The target is a multi-ubiquitin domain-containing protein from Actinomycetes, possibly represented here by a single domain. Its partner is an 89-residue helical minibinder.

Target sequence: MSAIHTSADIDDPSGRHPGEQRTEFVFDVDGTTYEHNHPTITGAEIMAIAGISSSNGLIQILPDGTRKTIAPDETVHLVPGAQFKRRPRFKRG

Starting binder sequence: PSIYELMKYLPNIIINIPYKSKKDFMDKLKDELEEFIDSNLPYSVSDEDMMNVYFAIVDIVESVLKKDENEEVIREKFKLMMESFRKLQ

A model of the two together, with the target as the first chain:
């Protein structure tokens, strides 16, 4: 179980808490699951990881099913079930 | 024409997309939908509504393909979904 040797994002290396946060956070972009080593991520980082052009943009699908446009510099918290989609590009705006 | 009138034509466009794989199909579908929506919906349709139409179709297709269903099942589910859109006019 010790495949990773560095996980000290938080100064609590000796404490083993029930339900301790993993050092890996997951999110989905267009049906593909990605991992991230921090609880937050920017829109630009998500787009870069998923190969989405900056000319498209990024959408988050919220738990209630509504869609939120995520700006490139916007910070997103990677809660369980975080889902994103490439924003479709329409010439008229 | 209204959104509902334009949606009547989508089932035939979608089910006739030629493809070599599920990924190829989805790539072509997304391009076809972006072009269709951009070129055919009335200018009174907001960007948000265009996005809603796009995702309604894409979300269903992605779900069907993720279940690894064959081409015939995919085409049938698409057809049933588009019939549902027709009934909303």
């Amino acid at each position: 179980m010790s495949a990773i040797h560095t996980s000290a994002d938080i100064d609590d290396p000796s404490g083993r808490h029930p339900g301790e946060q993993r050092t890996e956070f997951v999110f989905d972009v267009d049906g593909t699951t990605y991992e991230h080593n921090h609880p937050t991520i920017t829109g630009a980082e998500i787009m870069a990881i998923a190969g989405i052009s900056s000319s498209n943009g990024l959408i988050q699908i919220l738990p209630d099913g509504t869609r939120k446009t995520i700006a490139p510099d916007e910070t997103v918290h990677l809660v369980p079930g975080a889902q994103f989609k490439r924003r479709p590009r329409f010439k008229r705006g | 024409p209204s959104i509902y009138e334009l949606m009547k034509y989508l089932p035939n466009i979608i089910i006739n997309i030629p493809y070599k794989s599920k990924k190829d199909f989805m790539d072509k579908l997304k391009d076809e939908l972006e072009e269709f929506i951009d070129s055919n919906l009335p200018y009174s349709v907001s960007d948000e509504d265009m996005m809603n139409v796009y995702f309604a179709i894409v979300d269903i297709v992605e779900s069907v393909l993720k279940k690894d269903e064959n081409e015939e099942v995919i085409r049938e589910k698409f057809k049933l979904m588009m019939e549902s859109f027709r009934k909303l006019q």

The site on the target includes the strand residues Ile59, Arg67, Lys85 and Arg86, the loop residues Asp30, Gly31 and Asn56, and a tail running from Arg87 to Gly93. The binder meets it with helices 2 and 3 and the loop between them.

All structures and outcomes described here are computed, and none is measured. Each variant is compared with the baseline, the best design up to that point. Substitutions are always in the binder, and target residues are identified as such.

## Variant 1: position 30

Changing Lys30 to Arg in helix 2 is computed to be favorable. The lysine only grazes target Asp30 and Arg86, whereas the arginine packs against both and forms a salt bridge with the aspartate. Its longer reach and broad guanidinium group probably help. Binder Glu34 also gains a hydrogen bond to target Asn56. This variant becomes the baseline.

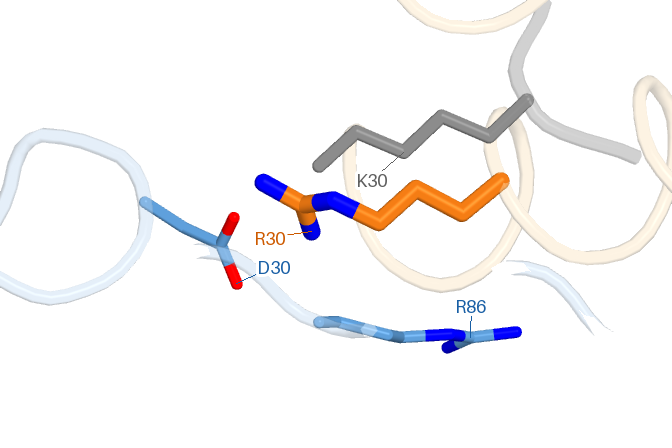
Lys30 to Arg beside target Asp30 and Arg86, with the old side chain in gray, the new one in orange and target residues in blue. Here and below, any dashes link polar atoms that lie close in one sampled model; only those that persist from model to model count as bonds in the text.

## Variant 2: position 50

With Met50 to Arg in helix 3, predicted binding is essentially unchanged. Both side chains pack against target Phe90 and Arg92, but the new one brings like charges together. Binder Asp38 loses its salt bridge and hydrogen bonds to target Arg92, while binder Asp47 and Tyr43 gain polar contacts with it. These shifts may cancel, and Met50 stays.

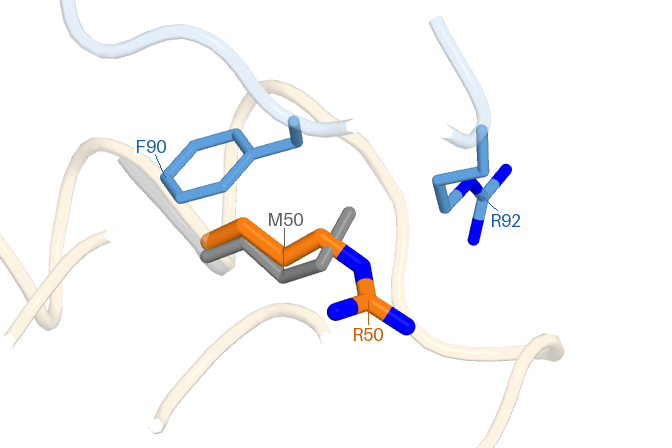
Met50 to Arg, with target Phe90 and Arg92.

## Variant 3: position 47

Asp47 to Tyr, in helix 3, is computed to be neutral. In this baseline the aspartate just brushes target Gly93. The tyrosine lies against target Arg87, Phe90 and Gly93, and hydrogen bonds to target Arg87 and the backbone of Pro88. The added contact brings no predicted gain, so the baseline stands.

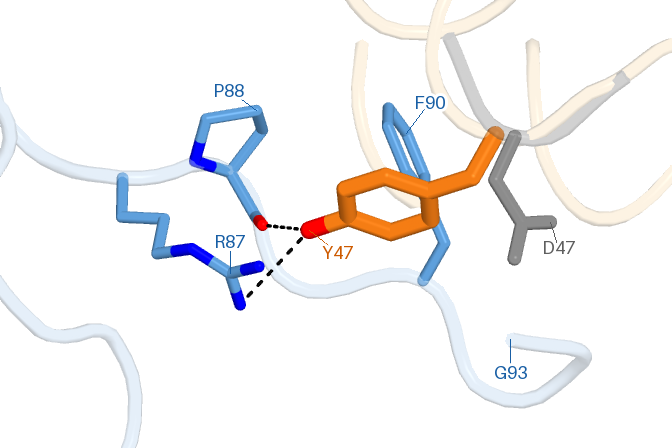
Asp47 to Tyr, with target Arg87, Pro88, Phe90 and Gly93.

## Variant 4: positions 12, 52 and 84

The variant combining Asn12 to Ile, Asn52 to Asp and Ser84 to Ile is expected to be a stronger binder. At position 52 in helix 3, a hydrogen bond to target Arg67 becomes a salt bridge. Positions 12 and 84, in helices 1 and 4, make no lasting target contact before or after. The charge pair is a plausible contributor, though its effect is not isolated. All three substitutions enter the baseline.

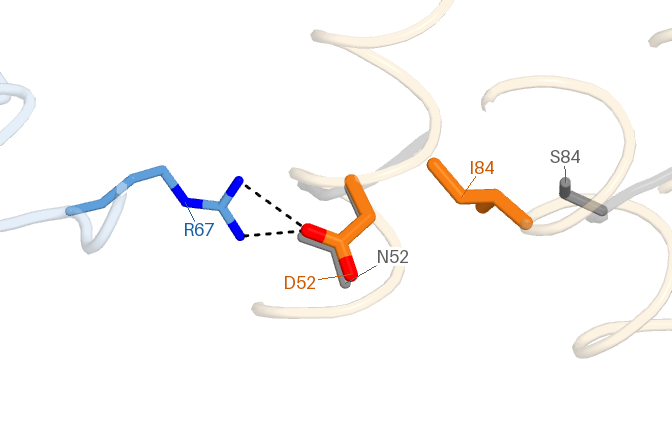
Asn52 to Asp and Ser84 to Ile, with target Arg67.

## Variant 5: positions 27, 41 and 48

Together, Asp27 to His, Leu41 to Tyr and Glu48 to Asp leave predicted binding about level. Position 27 remains at the fringe of target Arg86. Loop position 41 keeps its hydrogen bond to target Arg92, made through the binder's backbone. The shorter Asp48 trades a salt bridge with target Arg67 for a backbone hydrogen bond. None is retained.

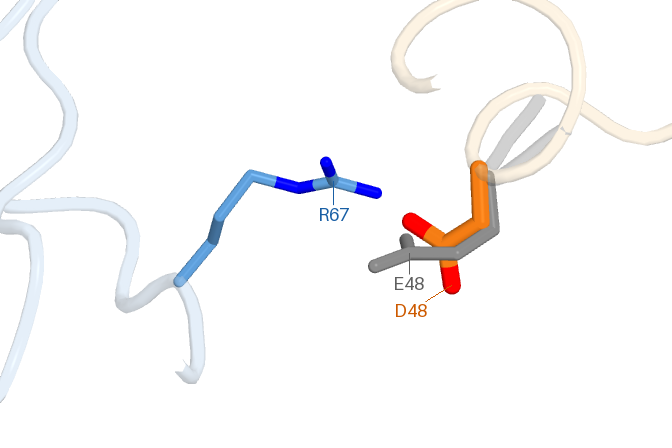
Glu48 to Asp, with target Arg67.

## Variant 6: positions 41, 50 and 55

Leu41 to Asn, Met50 to Tyr and Phe55 to Glu are, as a set, strongly disfavored by the calculation. No reliable bound arrangement emerges, so only the old contacts can inform us. Phe55 in helix 3 rests against target Ile59, Arg67, Lys85 and Pro88, and a carboxylate would poorly replace that broad nonpolar face. The other substitutions, both at residues contacting target Arg92, could also contribute. The baseline is kept.

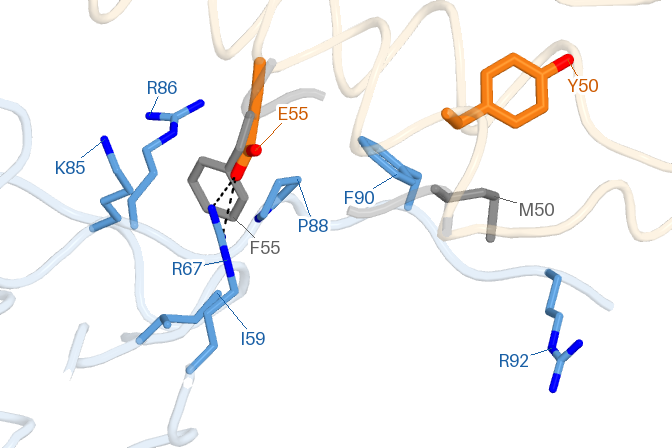
Phe55 to Glu and Met50 to Tyr, with target residues including Ile59, Arg67, Lys85, Pro88, Phe90 and Arg92.

## Variant 7: position 79

Lys79 to Phe makes no appreciable difference to predicted binding. Neither side chain at this helix 4 position holds a contact with the target, which probably explains the indifference. Lys79 remains.

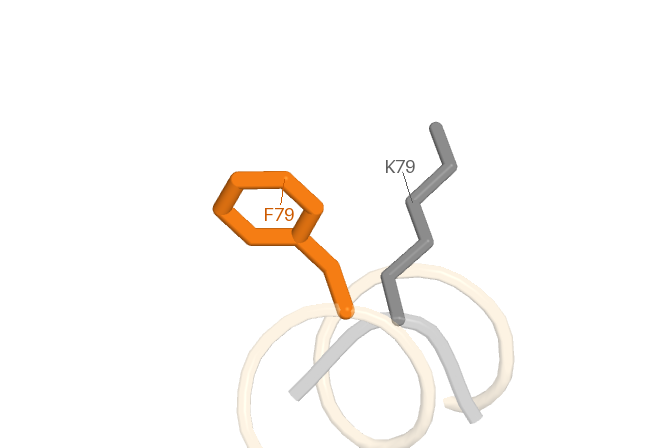
Lys79 to Phe, with no target residue near enough to be drawn.

## Variant 8: positions 27, 48 and 52

The combination of Asp27 to Glu, Glu48 to Lys and Asp52 to Asn is computed to be roughly neutral. Glu27 and Lys48 make no persistent target contact, and Asn52 offers only a hydrogen bond to target Arg67. The salt bridges from positions 48 and 52 thus vanish without evident cost, a caution against crediting Asp52 alone for variant 4. The baseline is unchanged.

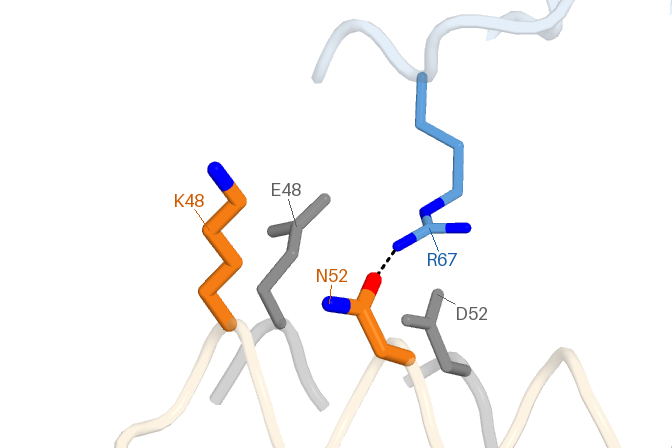
Asp52 to Asn and Glu48 to Lys, with target Arg67.

## Variant 9: positions 34, 47 and 62

Predicted binding is much weaker with Glu34 to Gln, Asp47 to Glu and Glu62 to Tyr, and the complex cannot be modelled with confidence. In the baseline, these positions form salt bridges with target Arg86, Arg87 and Lys85, respectively. Glu34 in helix 2 also hydrogen bonds to target Asn56 and packs against target Pro88 and Arg89. Removing acids from this basic surface is a likely cause, but the set is discarded without revealing which matters most.

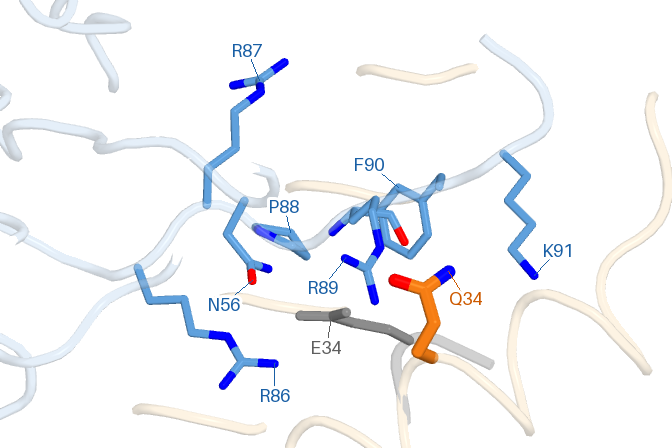
Glu34 to Gln laid onto the earlier design's pose, with target residues including Asn56, Arg86, Pro88 and Arg89.

## Variant 10: positions 41, 47 and 60

Leu41 to Ala, Asp47 to Tyr and Ile60 to Val are jointly favored by the calculation. Ala41 preserves the backbone hydrogen bond to target Arg92, and position 60 remains out of steady contact. Position 47 exchanges a salt bridge with target Arg87 for packing against target Phe90, Arg92 and Gly93. Binder Glu34 gains a salt bridge with target Arg89, and binder Met51 reaches target Phe90, although binder Ile37 and Asp38 lose hydrogen bonds to target Arg92.

Tyr47 alone is neutral in variant 3, so any benefit it brings seems to depend on its surroundings. All three substitutions are carried forward.

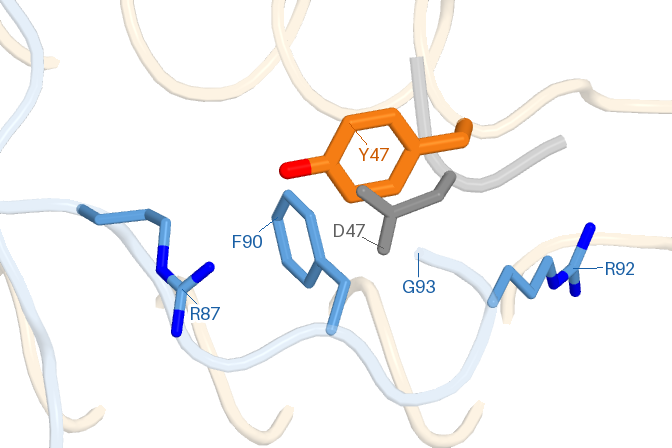
Asp47 to Tyr, with target Arg87, Phe90, Arg92 and Gly93.

## Variant 11: position 52

Asp52 to Thr is computed to be highly unfavorable. The salt bridge with target Arg67 gives way to a hydrogen bond, and binder Arg30 comes close to the like charge of target Arg86. Lost charge is an incomplete explanation, since neutral asparagine is tolerated in variant 8. The short, beta-branched threonine may also fit the helix poorly. Asp52 stays.

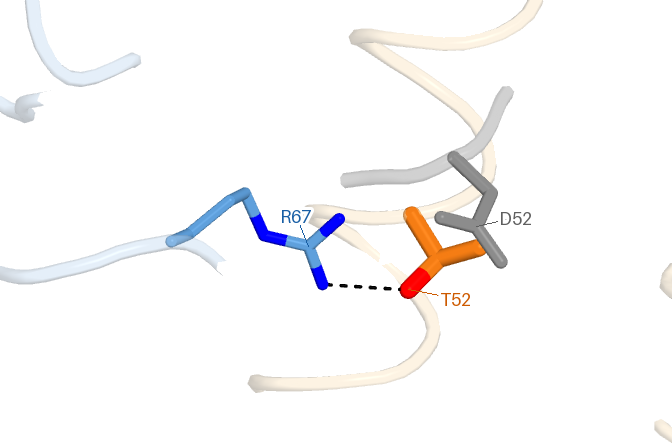
Asp52 to Thr, with target Arg67.

## Variant 12: position 50

The Met50 to Trp variant is expected to be a weaker binder. Tryptophan keeps contact with target Phe90 but not target Arg92. Binder Pro42 also loses its backbone hydrogen bond to that arginine, and binder Tyr47 leaves target Gly93. Flexible methionine and arginine both fit here, suggesting that the rigid indole crowds the tail. Met50 is kept.

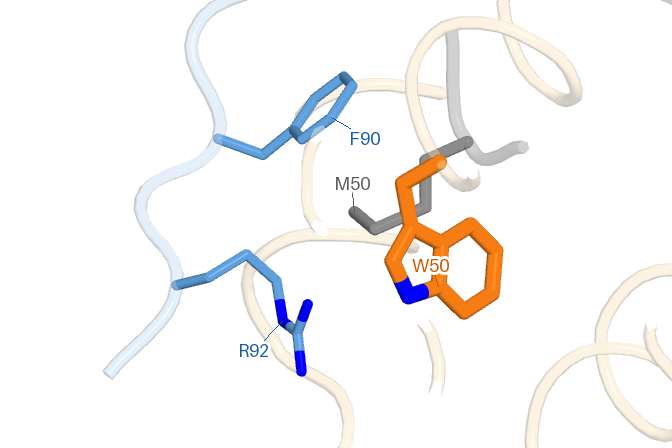
Met50 to Trp, with target Phe90 and Arg92.

## Variant 13: positions 37, 48 and 62

With Ile37 to Pro, Glu48 to Leu and Glu62 to Tyr, predicted binding is far weaker, and no dependable placement is found. Ile37 packs against target Phe90, and proline could both disturb that contact and distort helix 2. Leu48 cannot form the salt bridge to target Arg67. Glu62 has only marginal contacts in this baseline, though Tyr62 also appears in variant 9 and cannot be excluded as a cause. None is adopted.

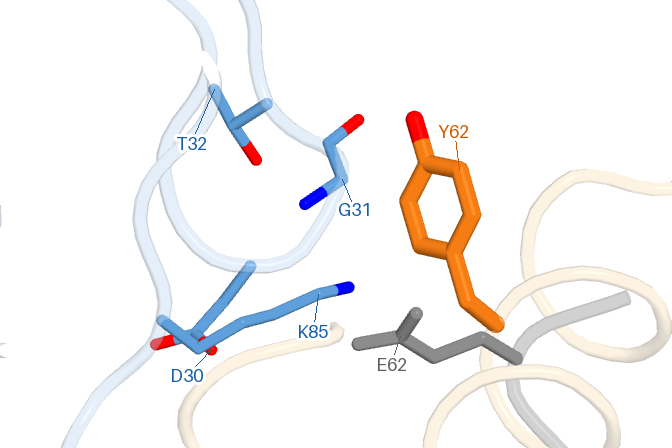
Glu62 to Tyr laid onto the earlier design's pose, with target Asp30, Gly31, Thr32 and Lys85.

## Variant 14: positions 47, 51 and 52

Tyr47 to Asp, Met51 to Glu and Asp52 to Asn are together computed to be unfavorable. Asp47 retains only the contact with target Gly93. Where Met51 spans target Arg67, Pro88 and Phe90, Glu51 reaches only the proline. Asn52 hydrogen bonds to target Arg67, but the salt bridges to it from positions 48 and 52 are gone. Reduced packing around target Phe90 may account for part of the decline, and the baseline holds.

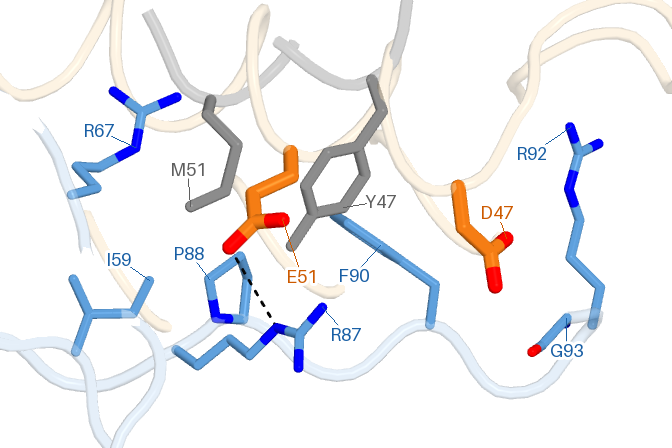
Met51 to Glu and Tyr47 to Asp, with target residues including Arg67, Pro88, Phe90, Arg92 and Gly93.

## Variant 15: positions 30, 48 and 54

The variant bearing Arg30 to Phe, Glu48 to Lys and Tyr54 to Phe is expected to be a much weaker binder. Phe30 touches target Arg86 but loses target Asp30, while binder Glu34 loses its bonds to target Asn56 and Arg86. Lys48 abandons target Arg67, and Phe54 keeps the packing against target Pro88 and Phe90. Since Lys48 is tolerated in variant 8, the disrupted polar network of helix 2 is a reasonable, unproven explanation. The set is not kept.

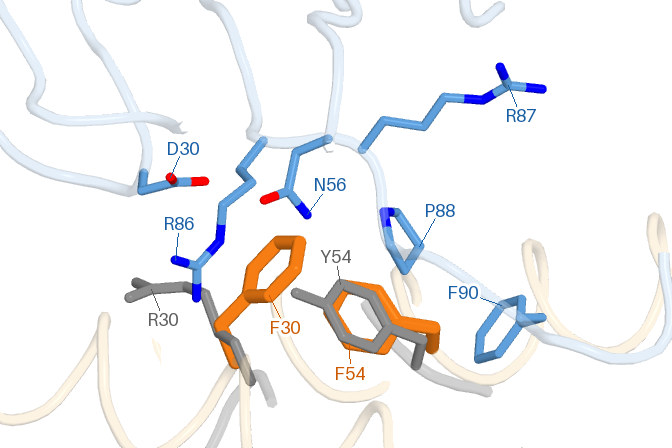
Arg30 to Phe and Tyr54 to Phe, with target residues including Asp30, Asn56, Arg86, Pro88 and Phe90.

## Variant 16: positions 34, 48 and 55

Glu34 to Ser, Glu48 to Gln and Phe55 to Met are heavily disfavored by the calculation when combined. Ser34 loses the bonds to target Asn56, Arg86 and Arg89, and Gln48 scarcely meets target Arg67. Met55 packs against target Arg67 alone, giving up target Ile59, Lys85 and Pro88. Binder Asp31 and Asp59 also lose salt bridges to target Arg86 and Lys85, respectively. Charge pairing and packing erode together, and the baseline remains.

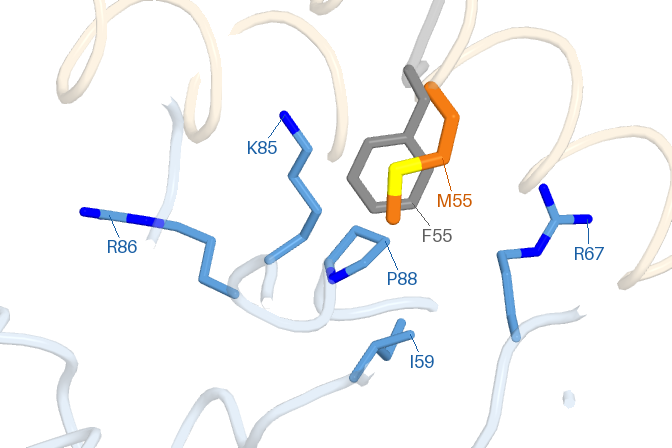
Phe55 to Met, with target Ile59, Arg67, Lys85, Arg86 and Pro88.

## What the predictions favor

The best design is variant 10, which carries Ile12, Arg30, Ala41, Tyr47, Asp52, Val60 and Ile84. Its interface is modelled with confidence, and its predicted binding is much stronger than that of the starting design.

Final binder sequence: PSIYELMKYLPIIIINIPYKSKKDFMDKLRDELEEFIDSNAPYSVSYEDMMDVYFAIVDVVESVLKKDENEEVIREKFKLMMEIFRKLQ

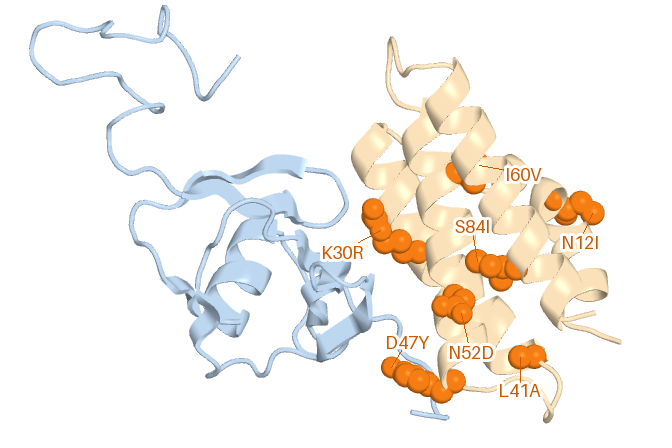
The final complex, with the target in pale blue, the binder in pale orange and side chains that differ from the start as orange spheres.

The predictions favor a nonpolar center bordered by acids. Binder Ile37, Tyr47, Met50, Met51 and Tyr54 gather around target Phe90 and Pro88, while the ring of binder Phe55 extends the packing to target Ile59, Arg67 and Lys85. Around them, binder Asp31 and Glu34 pair with target Arg86 and Arg89, binder Glu48 and Asp52 with target Arg67, and binder Asp59 with target Lys85. Arginine is preferred at binder position 30, facing target Asp30. The binder's loop holds target Arg92 through its backbone, and alanine suffices at position 41.

The clearest substitutions to avoid, each tested alone, are tryptophan at position 50 and threonine at position 52. Evidence from combined substitutions also argues against neutralizing Glu34, replacing Phe55, putting an acid at position 51 or phenylalanine at position 30, and introducing Pro37 or Tyr62.